# Designing a minibinder for a Methylobacterium HTH merR-type domain-containing protein

Target sequence: MNCAVRIPQPADCVSMVRHCNAPPGRHGSARSPGHLRLAQLSAISGVDLQTIDNWTDRGVWHRPADGRHRRFTFWDCLHIAIIREMASLGMHLSGHGAMLSDSLMECARLHVSWTKDTSCVPKRVALFALDDEAEWSMDWLTDDPGLPRSYVVLNLKAITEEVAQRYREHCTPI

Starting binder: SEFIRLAKELLSKAKNSDEILDVLDDVLDSIFAFPDLTMSDIEYLLKQVDKFIKKYPEKAEEFKEIRREIQN

All structures and binding outcomes here are computational predictions, and none is an experimental measurement.

## Design 1

Problem: Binder Ser30 hydrogen-bonds to target Tyr167, Pro35 rests against target Arg168, and Glu62 grazes target Arg26. What does S30I/P35E/E62D do to the starting binder, our parent sequence?

Solution: Predicted affinity decreases sharply, and no reliable binding mode emerges. Isoleucine cannot make serine's side-chain hydrogen bond, which may contribute. The parent sequence stays until a design outranks it.

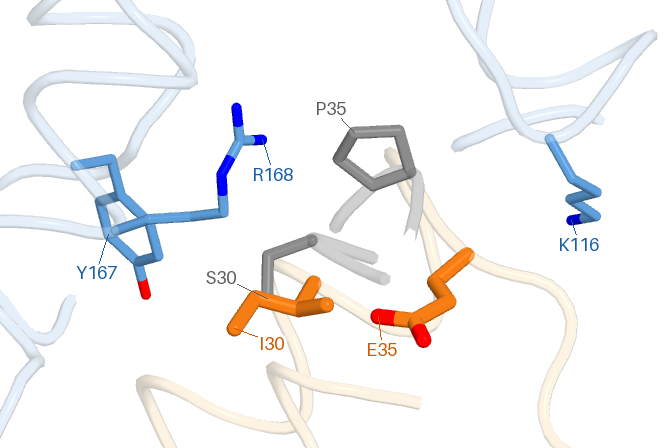
S30I/P35E near target Tyr167 and Arg168, with old side chains gray, new ones orange and target residues blue. Here and below, any dashes link polar atoms that lie close in one sampled model; the discussion ignores those that don't recur across predictions.

## Design 2

Problem: Binder Glu9 touches target Pro173, Phe32 nestles against target Phe74, Trp75, Val112 and Thr118, and Ala33 meets target Tyr167 and Arg168. How does E9D/F32Y/A33K fare?

Solution: It ranks far worse and cannot be placed with confidence. A hydroxyl may suit the largely nonpolar patch poorly, and lysine may crowd alanine's space.

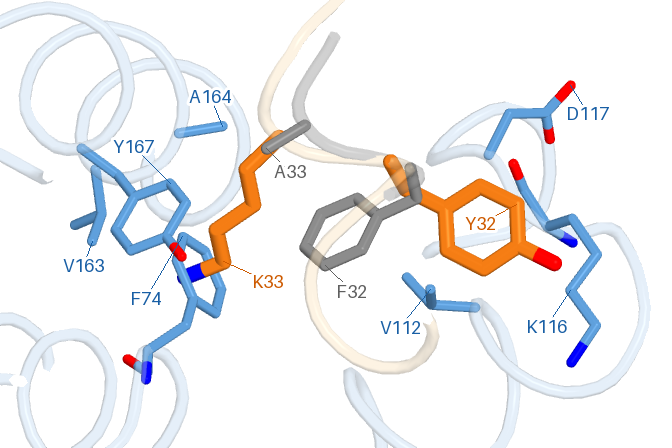
F32Y/A33K overlaid on the parent pose, near target Phe74, Val112 and Tyr167.

## Design 3

Problem: Binder Leu6 contacts target His35 and Cys171, Leu21 has no steady partner, and Asp29 hydrogen-bonds to target Trp75. What follows from L6I/L21E/D29E?

Solution: The modelled interface deteriorates greatly, leaving the pose uncertain. Altered branching at position 6 or extra length at 29 could spoil the fit, while losing Leu21 could destabilize the binder itself.

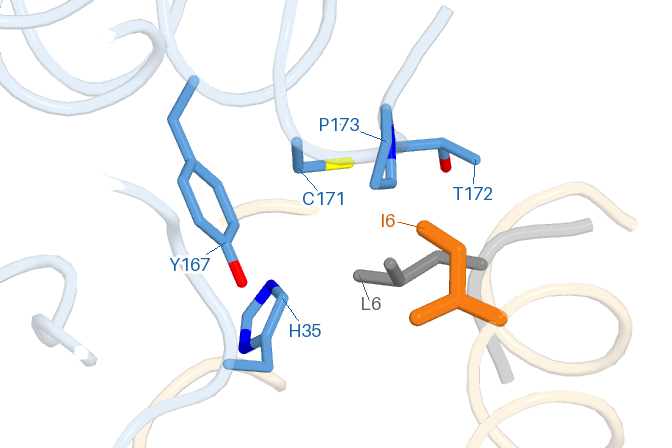
L6I beside target His35 and Cys171.

## Design 4

Problem: Binder Glu9 lies against target Pro173, Glu19 makes no lasting contact, and Ser30 hydrogen-bonds to target Tyr167. Where does E9H/E19D/S30N rank?

Solution: It ranks better and becomes the parent sequence. His9 touches target Thr172 as well as Pro173, and Asn30 keeps the hydrogen bond. Elsewhere, the binder's Leu6 backbone bonds to target Thr172, Leu21 meets target His27, and Asp29 trades target Trp75 for a salt bridge with target Arg26. Binder Asp26 loses its bond to target Ser32. Closer engagement of the target's tail may explain the gain, though no mutation is isolated.

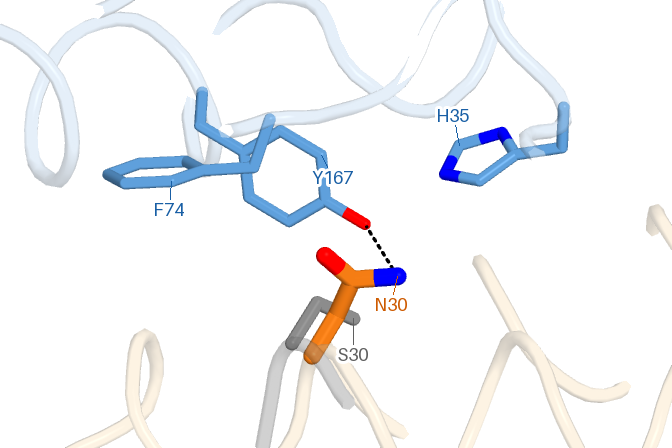
S30N among target His35, Phe74 and Tyr167.

## Design 5

Problem: Binder Phe32 covers target Phe74, Trp75 and Val112, while binder Ala33, Phe34 and Pro35 gather around target Tyr167 and Arg168. What is the effect of F32M/A33D/F34Y/P35I?

Solution: The mutations are predicted to diminish binding severely, with no dependable pose. Removing an aromatic ring and adding a charge at the end of the second helix plausibly disrupts packing.

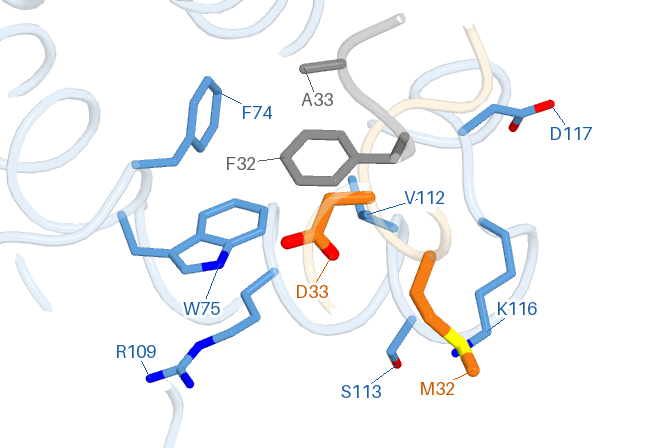
F32M/A33D overlaid on the parent pose, near target Phe74, Trp75 and Val112.

## Design 6

Problem: Binder Asp29 bonds to target Arg26 and Ser32, Phe32 occupies the nonpolar patch, Pro35 touches target Arg168, and Glu65 lacks a steady partner. How does D29S/F32L/P35R/E65R compare?

Solution: It ranks far worse, and its placement is unresolved. Serine cannot form the salt bridge, leucine may cover the patch less fully, and Arg35 could repel target Arg168.

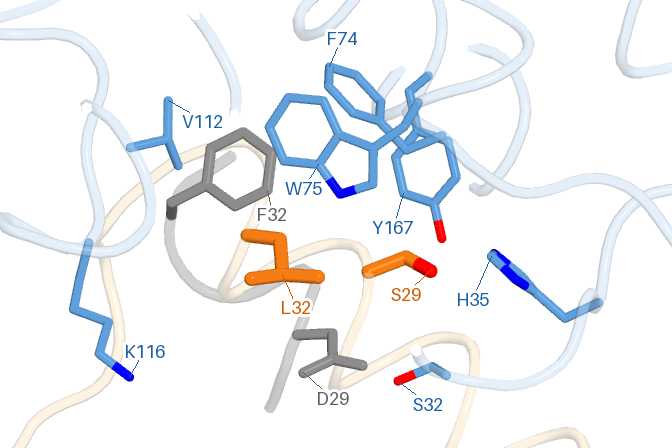
D29S/F32L near target Ser32, Phe74 and Trp75.

## Design 7

Problem: Binder Asp25 hydrogen-bonds to target His27, and Asp26 lies along target Pro33, Gly34 and His35, bonding to the glycine's backbone. Binder Ile66 and Glu69 make no steady contact. What does D25N/D26E/I66V/E69R do?

Solution: Predicted affinity decreases greatly. Asn25 lets go of target His27, and Glu26 bonds to target Ser32 instead of Gly34. Binder Asp29 loses its bonds to target Arg26 and Ser32, so a disturbed polar network may be responsible.

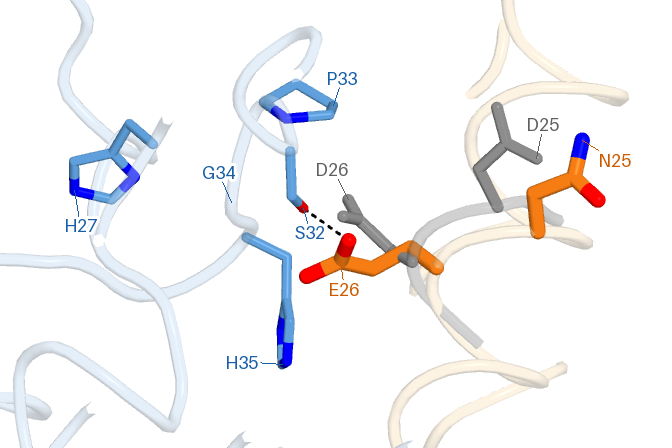
D25N/D26E beside target His27, Ser32 and Gly34.

## Design 8

Problem: Binder Leu6 contacts target Cys171 and Thr172, Asp26 lines the target's Pro33 to His35 loop, and Ala7 and Leu37 have no regular partners. What happens with L6W/A7V/D26Q/L37K?

Solution: The modelled interface improves, giving a new parent sequence. Trp6 spans target Tyr167 and Cys171, while Gln26 keeps only target His35. Binder Glu2 gains a salt bridge to target Arg168, although binder His9, Leu10 and Leu21 lose contacts. The broad indole may seat the first helix better, but its contribution cannot be separated from the others.

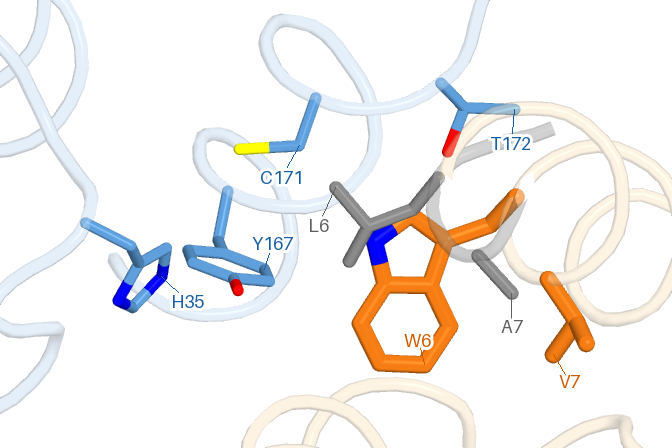
L6W/A7V near target Tyr167 and Cys171.

## Design 9

Problem: Binder Phe32 touches the nonpolar patch and target Asp117, Ala33 meets target Ala164 and Arg168, and Phe34 leans on target Tyr167 and Arg168. How does F32W/A33G/F34Y rank?

Solution: Far worse, with no trustworthy pose. Both larger rings may fit poorly despite remaining aromatic, and glycine could loosen the helix end.

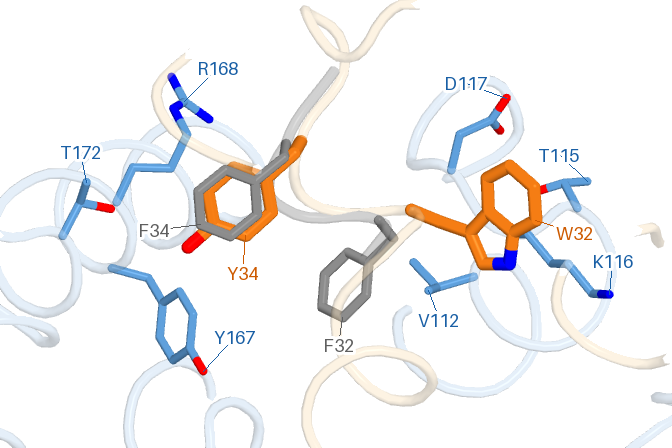
F32W/F34Y overlaid on the parent pose, near target Val112, Tyr167 and Arg168.

## Design 10

Problem: Binder Glu2 pairs with target Arg168, Gln26 touches target His35, Phe32 fills the nonpolar patch, and Phe34 adjoins target Tyr167 and Arg168. What comes of E2V/Q26D/F32L/F34V?

Solution: A large decrease in predicted affinity follows, and the binding mode is unclear. Valine cannot pair with arginine, and smaller aliphatic side chains probably replace flat rings poorly.

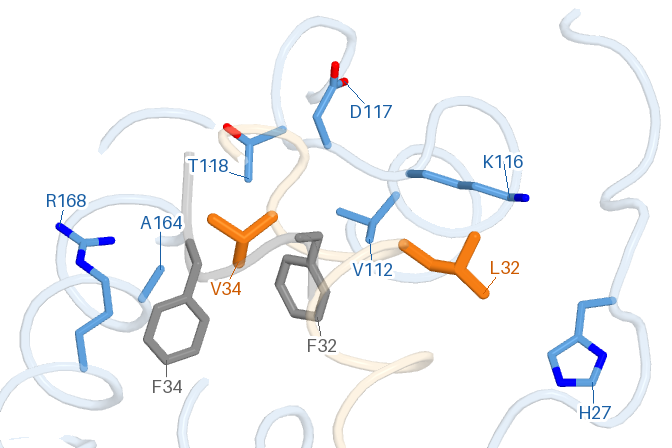
F32L/F34V overlaid on the parent pose, near target Val112, Ala164 and Arg168.

## Design 11

Problem: Binder Glu2 contacts target Arg168 and Thr172, His9 meets target Pro173, Asn30 rests on target Tyr167, and Glu69 brushes target His27 and Lys116. How does E2V/H9E/N30L/E69T fare?

Solution: The modelled interface deteriorates markedly. Val2 disengages, and binder Arg5 loses target Thr172 and Pro173, though Glu9 still touches that proline. Leu30 reaches target Phe74 as well as Tyr167. Gains along the second helix apparently cannot offset the loosened first helix.

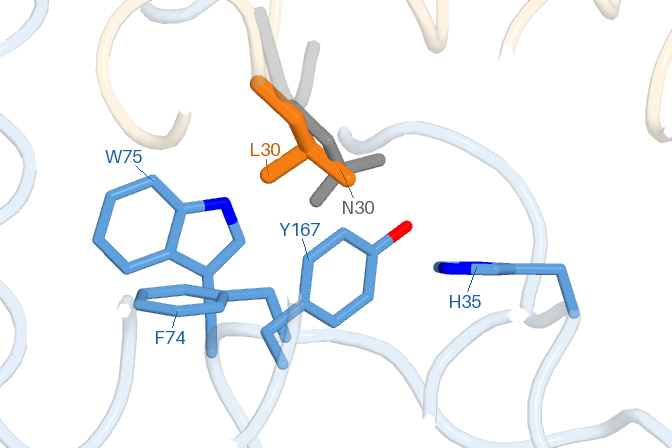
N30L beside target Phe74 and Tyr167.

## Design 12

Problem: Binder Glu2 forms its salt bridge with target Arg168, His9 touches target Pro173, and Phe32 sits on the nonpolar patch. What does E2W/H9F/F32V yield?

Solution: It is predicted to diminish binding greatly, and no clear pose results. New rings on the first helix seem unable to compensate for the missing charge and a smaller residue 32.

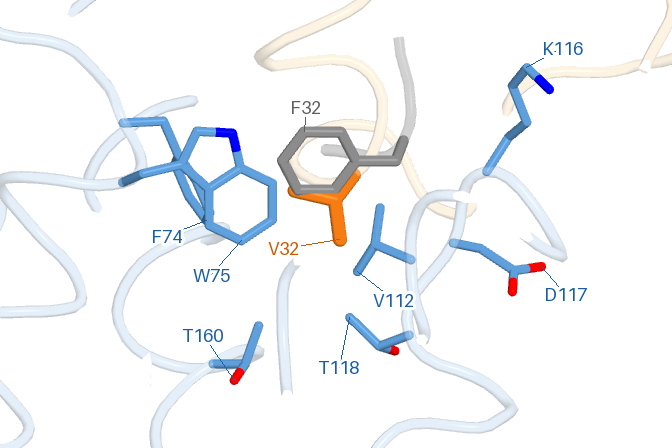
F32V near target Phe74, Trp75 and Val112.

## Design 13

Problem: Binder Asp29 hydrogen-bonds to target Ser32, Phe32 contacts the nonpolar patch, and Phe34 lies against target Tyr167 and Arg168. Where does D29F/F32Y/F34I land?

Solution: It ranks far worse, without a convincing placement. Phenylalanine cannot keep aspartate's hydrogen bond, and reshaping both aromatic contacts may add to the cost.

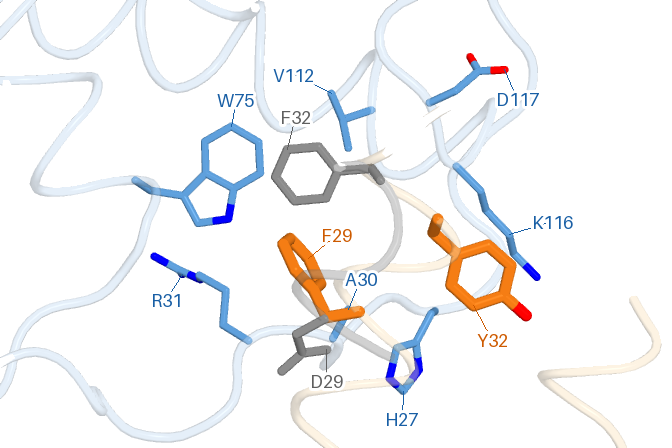
D29F/F32Y overlaid on the parent pose, near target Arg31, Trp75 and Val112.

## Design 14

Problem: Binder Gln26 touches target His35, while binder Ile4 and Glu65 have no persistent target contacts. What is the effect of I4V/Q26E/E65R?

Solution: Predicted affinity increases, and this becomes the parent sequence. Glu26 keeps target His35 and adds a salt bridge to target Arg70, while binder Ala33 loses target Ala164. The bridge is the likeliest cause, although Val4 and Arg65, still without steady partners, could act indirectly. Glu26 also appeared in the much poorer Design 7, so its value may depend on the surrounding sequence.

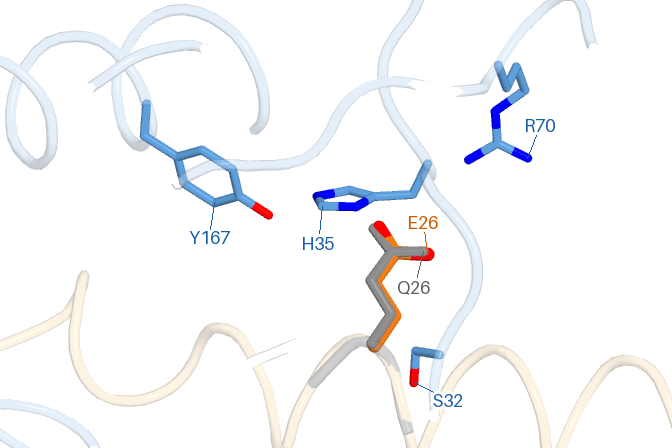
Q26E beside target His35 and Arg70.

## Design 15

Problem: Binder Glu2 and Pro35 contact target Arg168, and His9 meets target Pro173. Binder Arg5 touches target Thr172 and bonds to the backbone of target Pro173. How does E2Q/R5E/H9P/P35Q compare?

Solution: It ranks far worse, and the binder shifts position. Gln2 touches target Arg168 without a salt bridge, Glu5 and Pro9 only skim target Thr172, and Gln35 bonds to target Thr118. Binder Trp6 loses target Tyr167 and Thr172. Proline probably distorts the first helix, compounding the lost polar contacts.

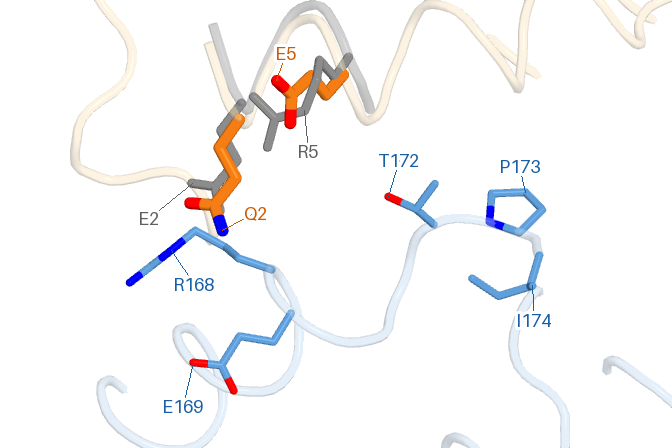
E2Q/R5E near target Arg168, Thr172 and Pro173.

## Design 16

Problem: Binder Arg5 holds the target's tail, Glu26 pairs with target Arg70, Phe32 covers the nonpolar patch, and Phe34 meets target Tyr167 and Arg168. What follows from R5L/E26D/F32S/F34D?

Solution: Predicted affinity decreases steeply, leaving no credible pose. Small polar residues likely forfeit the aromatic packing, and Asp26 may fall short of target Arg70.

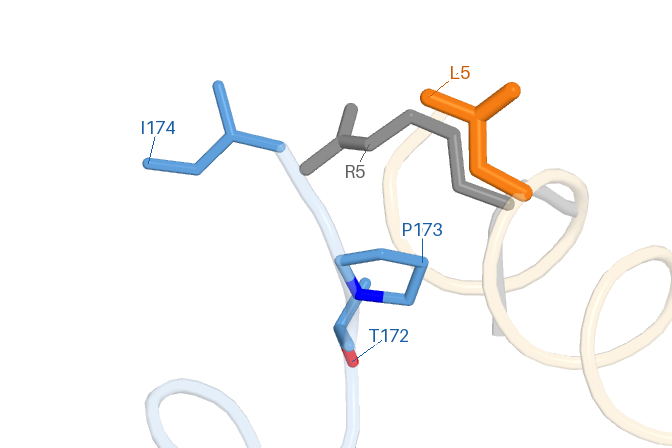
R5L overlaid on the parent pose, beside target Thr172, Pro173 and Ile174.

## What the target wants

Design 14 is the best overall and ranks far better than the start, carrying I4V/L6W/A7V/E9H/E19D/D26E/S30N/L37K/E65R. Its interface is confidently predicted.

Final binder: SEFVRWVKHLLSKAKNSDDILDVLDEVLDNIFAFPDKTMSDIEYLLKQVDKFIKKYPEKAEEFKRIRREIQN

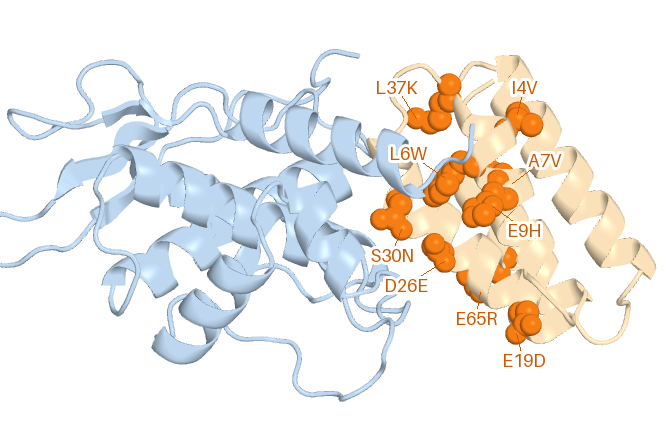
The final complex, with the target pale blue, the binder pale orange and side chains that differ from the start as orange spheres.

Because mutations always came in groups, individual preferences are inferences. On the binder's first helix, the predictions favor an acidic Glu2 for target Arg168, a broad aromatic Trp6 against target Tyr167, Cys171 and Thr172, and Arg5 and His9 along the target's tail.

On the second helix, they favor a long, acidic Glu26 for target Arg70, with short polar Asp29 and Asn30 hydrogen-bonding to target Ser32 and Tyr167, respectively. Binder Phe32 covers target Phe74, Trp75 and Val112, while the binder's small Ala33, aromatic Phe34 and rigid Pro35 fit around target Tyr167 and Arg168.

The predictions disfavor removing the binder's charge at position 2, putting proline in its first helix, or placing a branched nonpolar residue at 30. Above all, they favor leaving binder positions 32 to 35 intact, since every design that altered this stretch ranks far worse.